The binder covers a stretch of the copper chaperone PCu(A)C, from the Bacteroidota/Chlorobiota group, where methionine-bearing strands lie alongside a short helix and a proline-rich loop. Arginines interrupt this largely nonpolar surface.

Target sequence: MSDPRVSPLSRLLTALLFLAAGCSGAATTPELHIEEAWARPAPFAPAVTTSPLARTAAYLTIRNTGRAADRLIGAEADVARVVELHESRIDGGVMRMRPVEHITIDPGASVTLAPGGYHLMLLDLTGPLQEGDHFTLTLNFAQRGALSTPVIVETR

Starting sequence of the 75-residue minibinder: DKEEGYNLLSAMLLFMPSKEQQIFYALLNKNPEFRKELIKILKNKKIKDEKERYEKLKKLFKKFLKKYEKEKKKQ

Co-folded model of the target and the binder:
Amino acid sequence: MSDPRVSPLSRLLTALLFLAAGCSGAATTPELHIEEAWARPAPFAPAVTTSPLARTAAYLTIRNTGRAADRLIGAEADVARVVELHESRIDGGVMRMRPVEHITIDPGASVTLAPGGYHLMLLDLTGPLQEGDHFTLTLNFAQRGALSTPVIVETR
Amino acid sequence: DKEEGYNLLSAMLLFMPSKEQQIFYALLNKNPEFRKELIKILKNKKIKDEKERYEKLKKLFKKFLKKYEKEKKKQ
Repeated sequence: MSDPRVSPLSRLLTALLFLAAGCSGAATTPELHIEEAWARPAPFAPAVTTSPLARTAAYLTIRNTGRAADRLIGAEADVARVVELHESRIDGGVMRMRPVEHITIDPGASVTLAPGGYHLMLLDLTGPLQEGDHFTLTLNFAQRGALSTPVIVETR
Repeated sequence: DKEEGYNLLSAMLLFMPSKEQQIFYALLNKNPEFRKELIKILKNKKIKDEKERYEKLKKLFKKFLKKYEKEKKKQ
């Protein structure tokens, strides 16, 4: 004897119960947002493309609206063979850069990569980057994993 | 060290004002005298102090920047 009288509401309540149980099991996680990504132009001629000068910097803001910290540990871009995390400082009246292993973004915090501070160094560019060009940058986070953003090449 | 000269120039280039950076690329791309003098400073093994190399690079660029700006004003 089939029972067509089983209420659809009973099935919905069962499904809602499973969904609610799944949601209540969520751990504290980072919630990262990449904002206002831009890169300096690198308008070198073809004769310069194989030079160690085939490099530029990218800048952005990382906002963590989540409840757990995360770390930016690497990055990639199709326009460069290598992307490094760098920090700028003045040392003895000379502007210098050094690589850093990571950049931490605490819960509820934002980190701005800007000229004179932290930046992404795009090394061994595959070609010139002109004003108005766009490319994709992928940021690798220790907890979140990979997160991509469009980047505008512009003079600021 | 060989890489230190290029790293120093790269830092100088990336942190100069964007308008000056554009002029640097124009000089690098189109001025053989600038390229020759630049390479001479970068490859000079007698310079042991990187602050000295930095000051020479600054002086070279300032010299050619002055010439460049004079020529643009005439046009």

All structures here are computed, and effects on binding are estimated from the modelled interfaces, not measured. Each trial alters the binder and is compared with the parent sequence, the highest-ranked design up to that point.

The first trial combines Leu9Arg in helix 1 with Tyr54Ile in helix 4, and the predicted effect is strongly negative. The original side chains rest against the target's Leu53 and Val94, respectively. The variant cannot be placed reliably on the target, so neither change can be singled out, although arginine seems a poor partner for leucine.

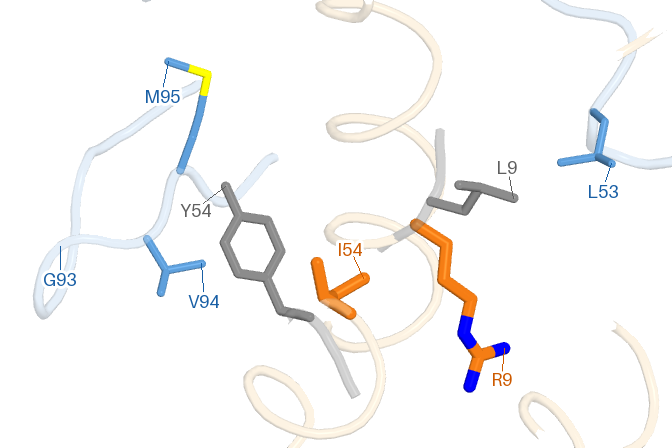
Leu9Arg and Tyr54Ile near target Leu53, Val94 and Met95, with old side chains gray, new ones orange and target residues blue. Dashes in these pictures mark polar contacts in a single prediction; the text follows the consensus of the predictions, so the two can differ.

With Ser18Gly in helix 2 and Glu50Asp in helix 4, predicted affinity rises. Ser18 lies against target Thr155, whereas glycine only grazes that area. Glu50 hardly meets target Arg96, but the shorter aspartate settles against it in a salt bridge. That pairing may outweigh the loss of binder Gln21's hydrogen bond to target Arg40, though the changes are not tested separately. Both enter the parent sequence.

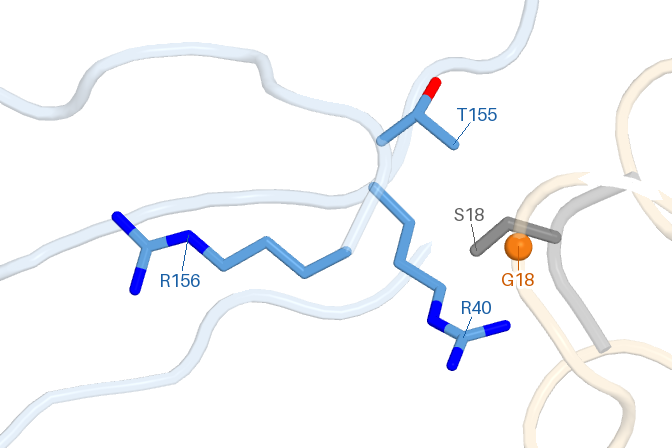
Ser18Gly beside target Arg40, Thr155 and Arg156.

Ala11Ile and Leu13Asn, both in helix 1, rank far worse. Ala11 nestles against the target strand at Met95, Arg96 and Met97, while Leu13 brushes Arg40. No dependable complex emerges, leaving the cause unresolved, and the pair is discarded.

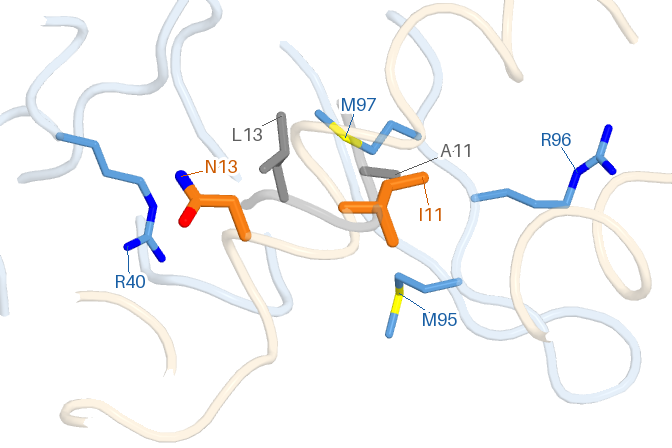
Ala11Ile and Leu13Asn with target Arg40, Met95, Arg96 and Met97.

Leu14Met, in helix 1, leaves predicted affinity about level. Methionine preserves the backbone hydrogen bond to target Arg40 and the contacts with Ala57 and Met121, adding Thr56. One flexible nonpolar side chain apparently serves as well as another, and leucine stays.

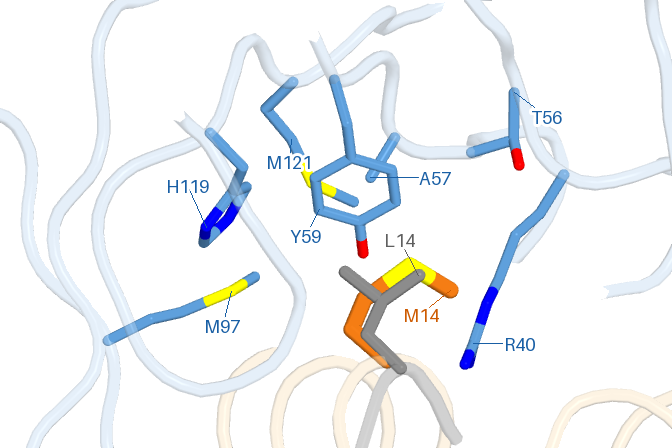
Leu14Met among target Arg40, Thr56, Ala57 and Met121.

The Ala11Arg variant is predicted to bind more weakly. Arginine donates a hydrogen bond to the backbone of target Met95 but brings positive charge close to Arg96. Elsewhere, binder Tyr6 and Tyr25 lose contacts, suggesting that the long side chain disturbs the overall fit.

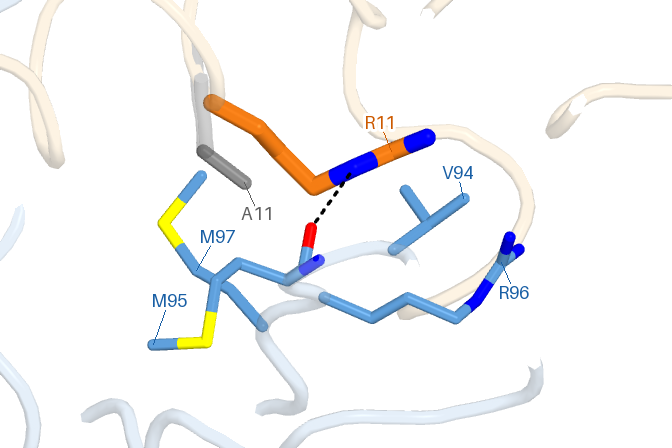
Ala11Arg against target Met95, Arg96 and Met97.

For Gly18Tyr with Tyr54Thr, the predicted effect is negative. The new ring lies on target Thr155, but threonine retains little of Tyr54's contact with Val94 and none with Met95. Binder Met16 also loses its backbone hydrogen bond to target Arg40. Added bulk at one site or lost coverage at the other could be responsible.

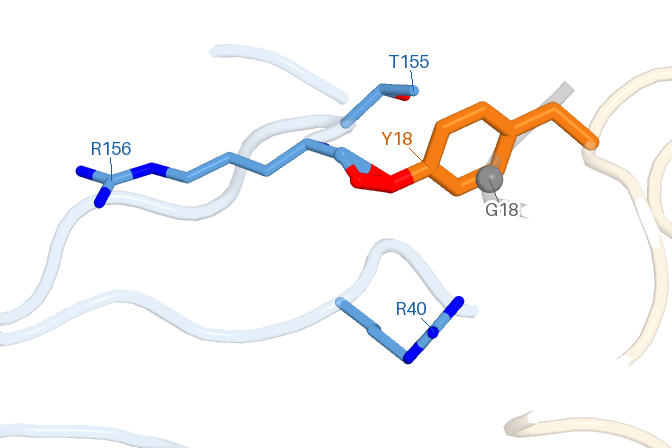
Gly18Tyr near target Arg40, Thr155 and Arg156.

Predicted affinity falls with Ala11Lys. Like arginine, lysine hydrogen-bonds to the backbone of target Met95, yet binder Tyr6 and Leu9 part from target Leu53, and Asn7 releases target Arg55. A long, positive side chain here seems to unsettle helix 1, so alanine remains.

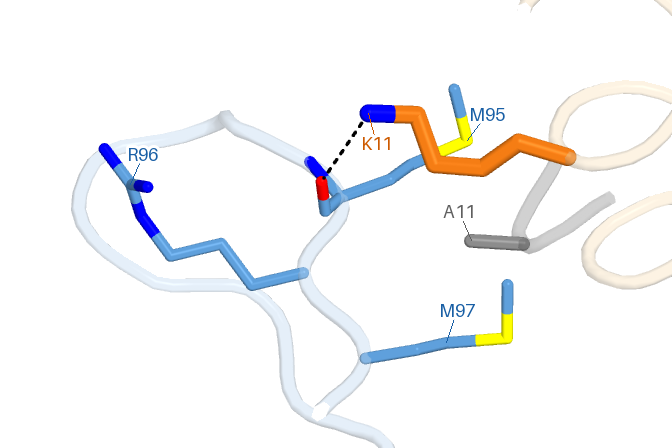
Ala11Lys beside target Met95, Arg96 and Met97.

Tyr6Phe, early in helix 1, ranks about the same and is not adopted. The ring still meets target Pro52 but leaves Leu53, and binder Asn7 loses its hydrogen bond to Arg55. The hydroxyl appears dispensable, though the contacts do not explain why these losses cost so little.

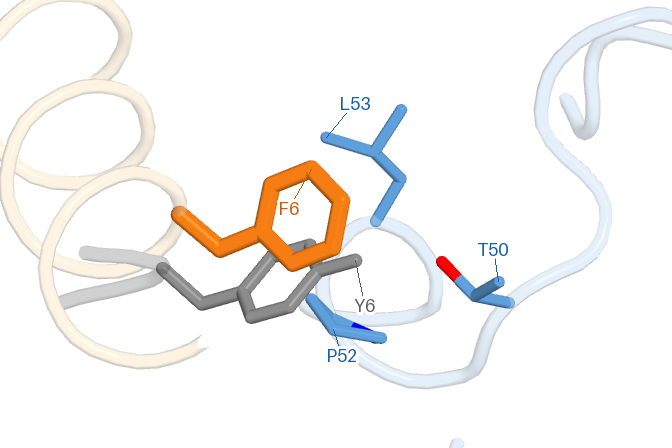
Tyr6Phe near target Thr50, Pro52 and Leu53.

Phe15Asn, at the end of helix 1, has a positive predicted effect. Phenylalanine leans on target Ile90 and Met95. Asparagine keeps the Met95 contact and hydrogen-bonds to Ser88 and the Gly116 backbone, while neighbouring binder Leu14 gains target Thr56 and Met97. The small amide probably satisfies polar groups that a ring can only cover. Asn15 joins the parent sequence.

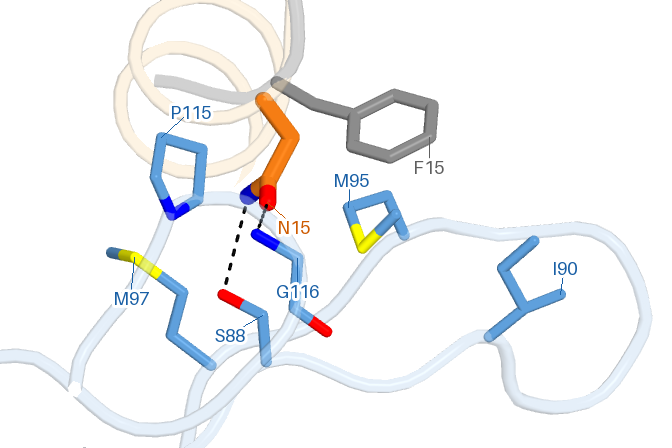
Phe15Asn among target Ser88, Ile90, Met95 and Gly116.

When Ala11Leu accompanies Leu14Phe, predicted affinity falls sharply. Leu11 touches the same target residues as alanine. Phe14 gains target Arg55 but loses Met97, and its backbone bonds to Tyr59 instead of Arg40. The salt bridge from binder Asp50 to target Arg96 also disappears. The two enlargements may together shift the binder out of position.

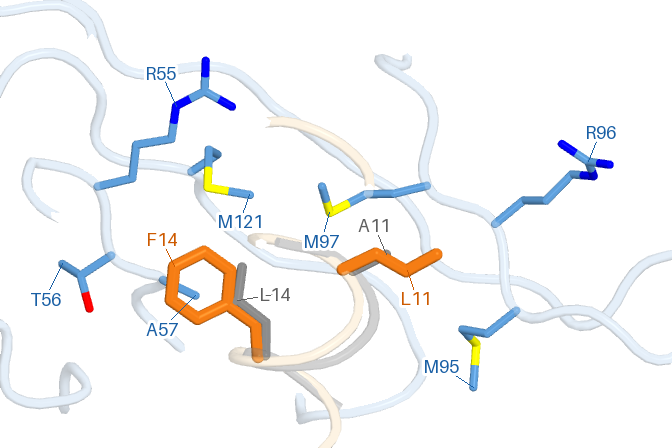
Ala11Leu and Leu14Phe facing target Arg55, Ala57, Met95, Met97 and Met121.

Leu13Val with Lys19Met, the latter in helix 2, has essentially no predicted effect. Position 13 loses its backbone hydrogen bond to target Arg40 while binder Gln21 gains a hydrogen bond to that arginine, perhaps in compensation. Either residue at position 19 merely skims target Thr155. The parent sequence stands.

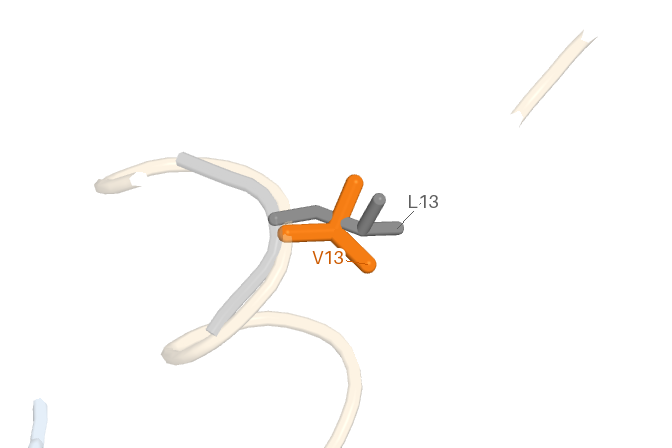
Leu13Val, with no target residue near enough to be drawn.

The design carrying Gln21Ser and Gln22Leu in helix 2 is predicted to bind more tightly. Serine turns a simple contact with target Arg40 into a hydrogen bond. Leucine keeps glutamine's contact with Thr155 and adds Pro41 and Pro43, whose rings suit a nonpolar partner. Binder Tyr25 and Leu28 also regain target Ala42 and Leu53, respectively. Credit belongs to the pair, and both are carried forward.

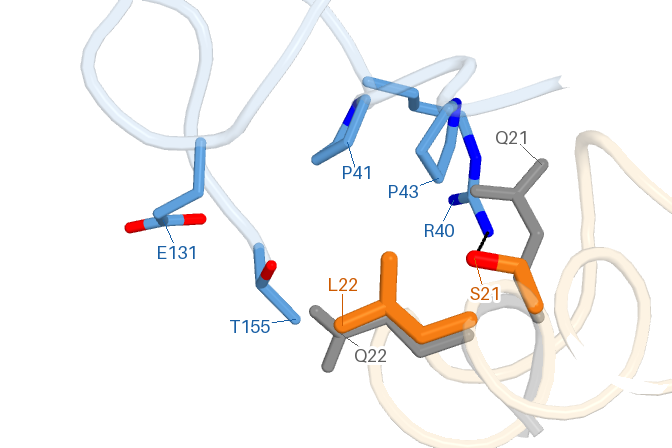
Gln21Ser and Gln22Leu beside target Arg40, Pro41, Pro43 and Thr155.

Ala11Tyr together with Met16Tyr, in the loop after helix 1, ranks far worse. Tyr11 meets the same strand as alanine, and position 16 keeps its backbone bond to target Arg40. However, binder Tyr6 and Leu9 leave target Leu53, and a new salt bridge from binder Glu3 to target Arg55 does not rescue the design. Crowding at position 11 is plausible, though Tyr16 may contribute.

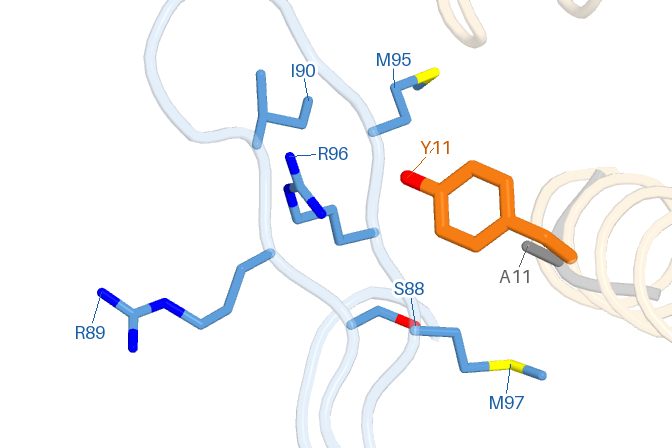
Ala11Tyr near target Ile90, Met95, Arg96 and Met97.

Leu27Ile and Asn29Tyr, in helix 2, lower predicted affinity. Neither residue at position 27 consistently reaches the target. Asn29 hydrogen-bonds to the backbone of target Pro43 and Ala45, whereas tyrosine only rests against Ala45 and Val48. Losing the amide's hold on this loop is the likelier cause.

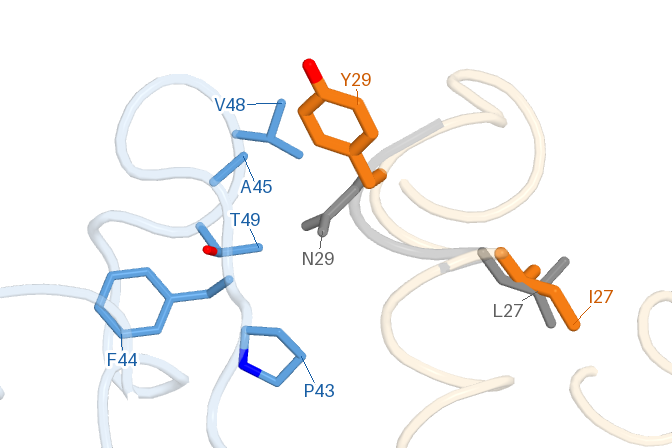
Leu27Ile and Asn29Tyr with target Pro43, Phe44, Ala45 and Val48.

Pairing Ala11Ile with Leu28Val in helix 2 has a negative predicted effect. Both keep their target partners, Met95 through Met97 for position 11 and Leu53 for position 28. Yet binder Leu14 loses its hold on target Arg40, including the backbone hydrogen bond. This again fits limited room at position 11, without isolating it.

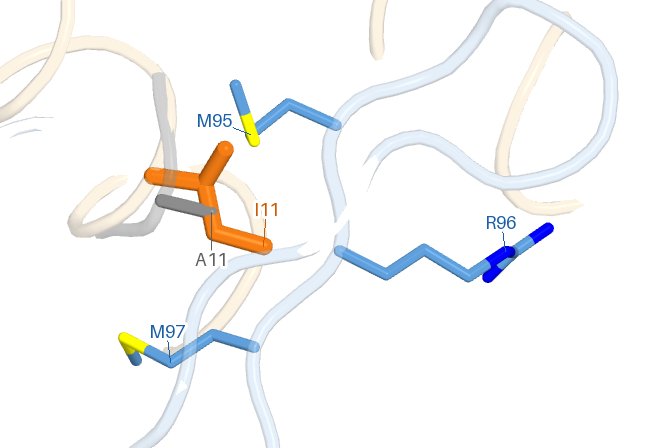
Ala11Ile against target Met95, Arg96 and Met97.

Predicted affinity hardly moves with Glu3Lys, near the start of helix 1. Glutamate makes only glancing contact with target Arg55, and lysine has no lasting partner. Charge seems to matter little at this fringe, and Glu3 stays.

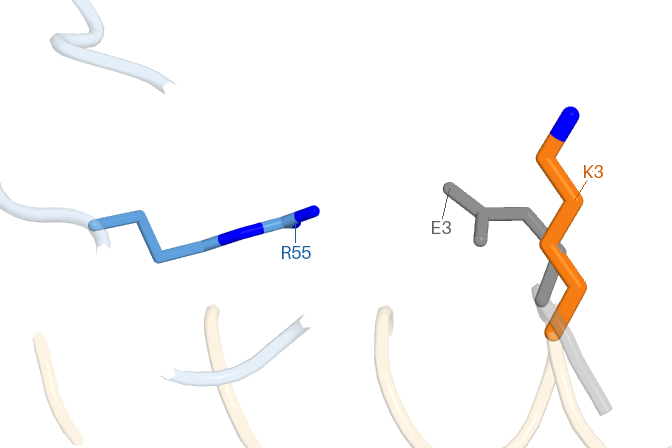
Glu3Lys near target Arg55.

The Ser10Asp and Asn15Gln variant is predicted to bind much more weakly. Serine sits lightly on the target, while aspartate forms a salt bridge with Arg55 and presses against Met97 and Met121, awkward neighbours for a charge. Glutamine keeps target Met95 but loses asparagine's hydrogen bonds to Ser88 and Gly116. Binder Asn7 and Leu14 lose hydrogen bonds too. Either change could account for the drop.

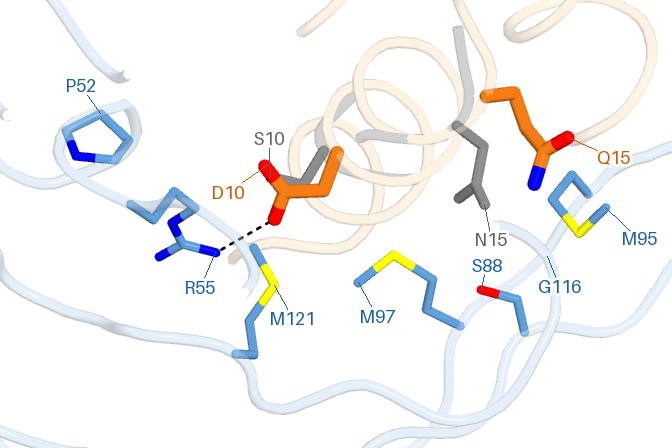
Ser10Asp and Asn15Gln among target Arg55, Ser88, Met95, Met97, Gly116 and Met121.

Leu14Val with Glu55Ala in binder helix 4 ranks level with the parent sequence and is not kept. Valine preserves the backbone bonds to target Arg40 and Tyr59 and leucine's other contacts except Met97. Alanine gives up only a faint touch on target Gly93. The site around position 14 evidently accepts a somewhat smaller aliphatic group.

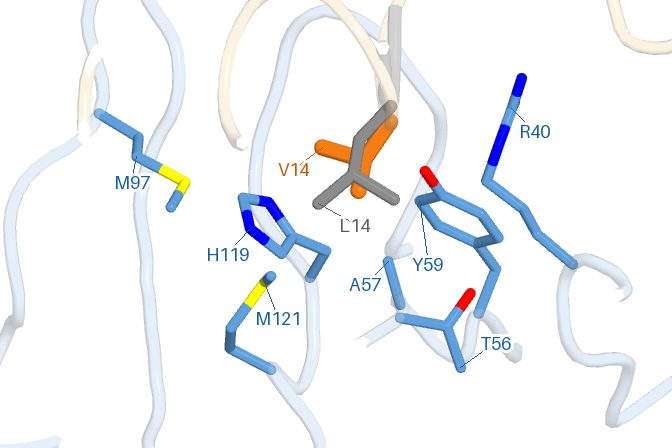
Leu14Val among target Arg40, Ala57, Tyr59, Met97 and Met121.

The best design overall carries Phe15Asn, Ser18Gly, Gln21Ser, Gln22Leu and Glu50Asp. It ranks far better than the starting sequence, and its interface is modelled with confidence.

Final sequence: DKEEGYNLLSAMLLNMPGKESLIFYALLNKNPEFRKELIKILKNKKIKDDKERYEKLKKLFKKFLKKYEKEKKKQ

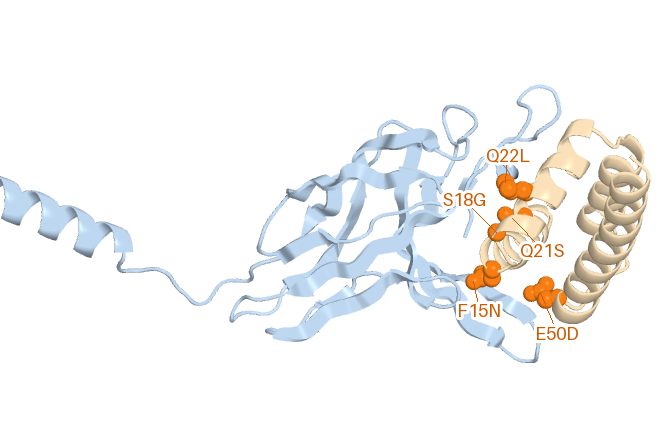
The whole final complex, with the target pale blue, the binder pale orange and side chains that differ from the start as orange spheres.

The predictions favor a binder whose helix 1 lies close to the target's strands. That means small alanine at position 11, a moderate nonpolar side chain such as leucine, methionine or valine at 14, and asparagine at 15 to bond with target Ser88 and Gly116. The backbone of binder residues 13, 14 and 16 holds target Arg40, assisted by Ser21.

Around this centre, the favored design covers the target's proline-rich loop with Leu22 and Tyr25 and bonds to its backbone through Asn29. Binder Tyr6, Leu9 and Leu28 supply nonpolar contact with target Leu53, and Gly18 bonds backbone to backbone with target Arg156. In helix 4, Asp50 pairs with target Arg96 while Tyr54 covers Val94 and Met95.

The clearest thing to avoid is a long or bulky residue at position 11, since every replacement design ranks worse, with arginine and lysine tested alone. On the weaker evidence of paired changes, the predictions also discourage charge at 9 or 10, a ring at 14 or 18, a longer amide at 15, and replacing Asn29 or Tyr54.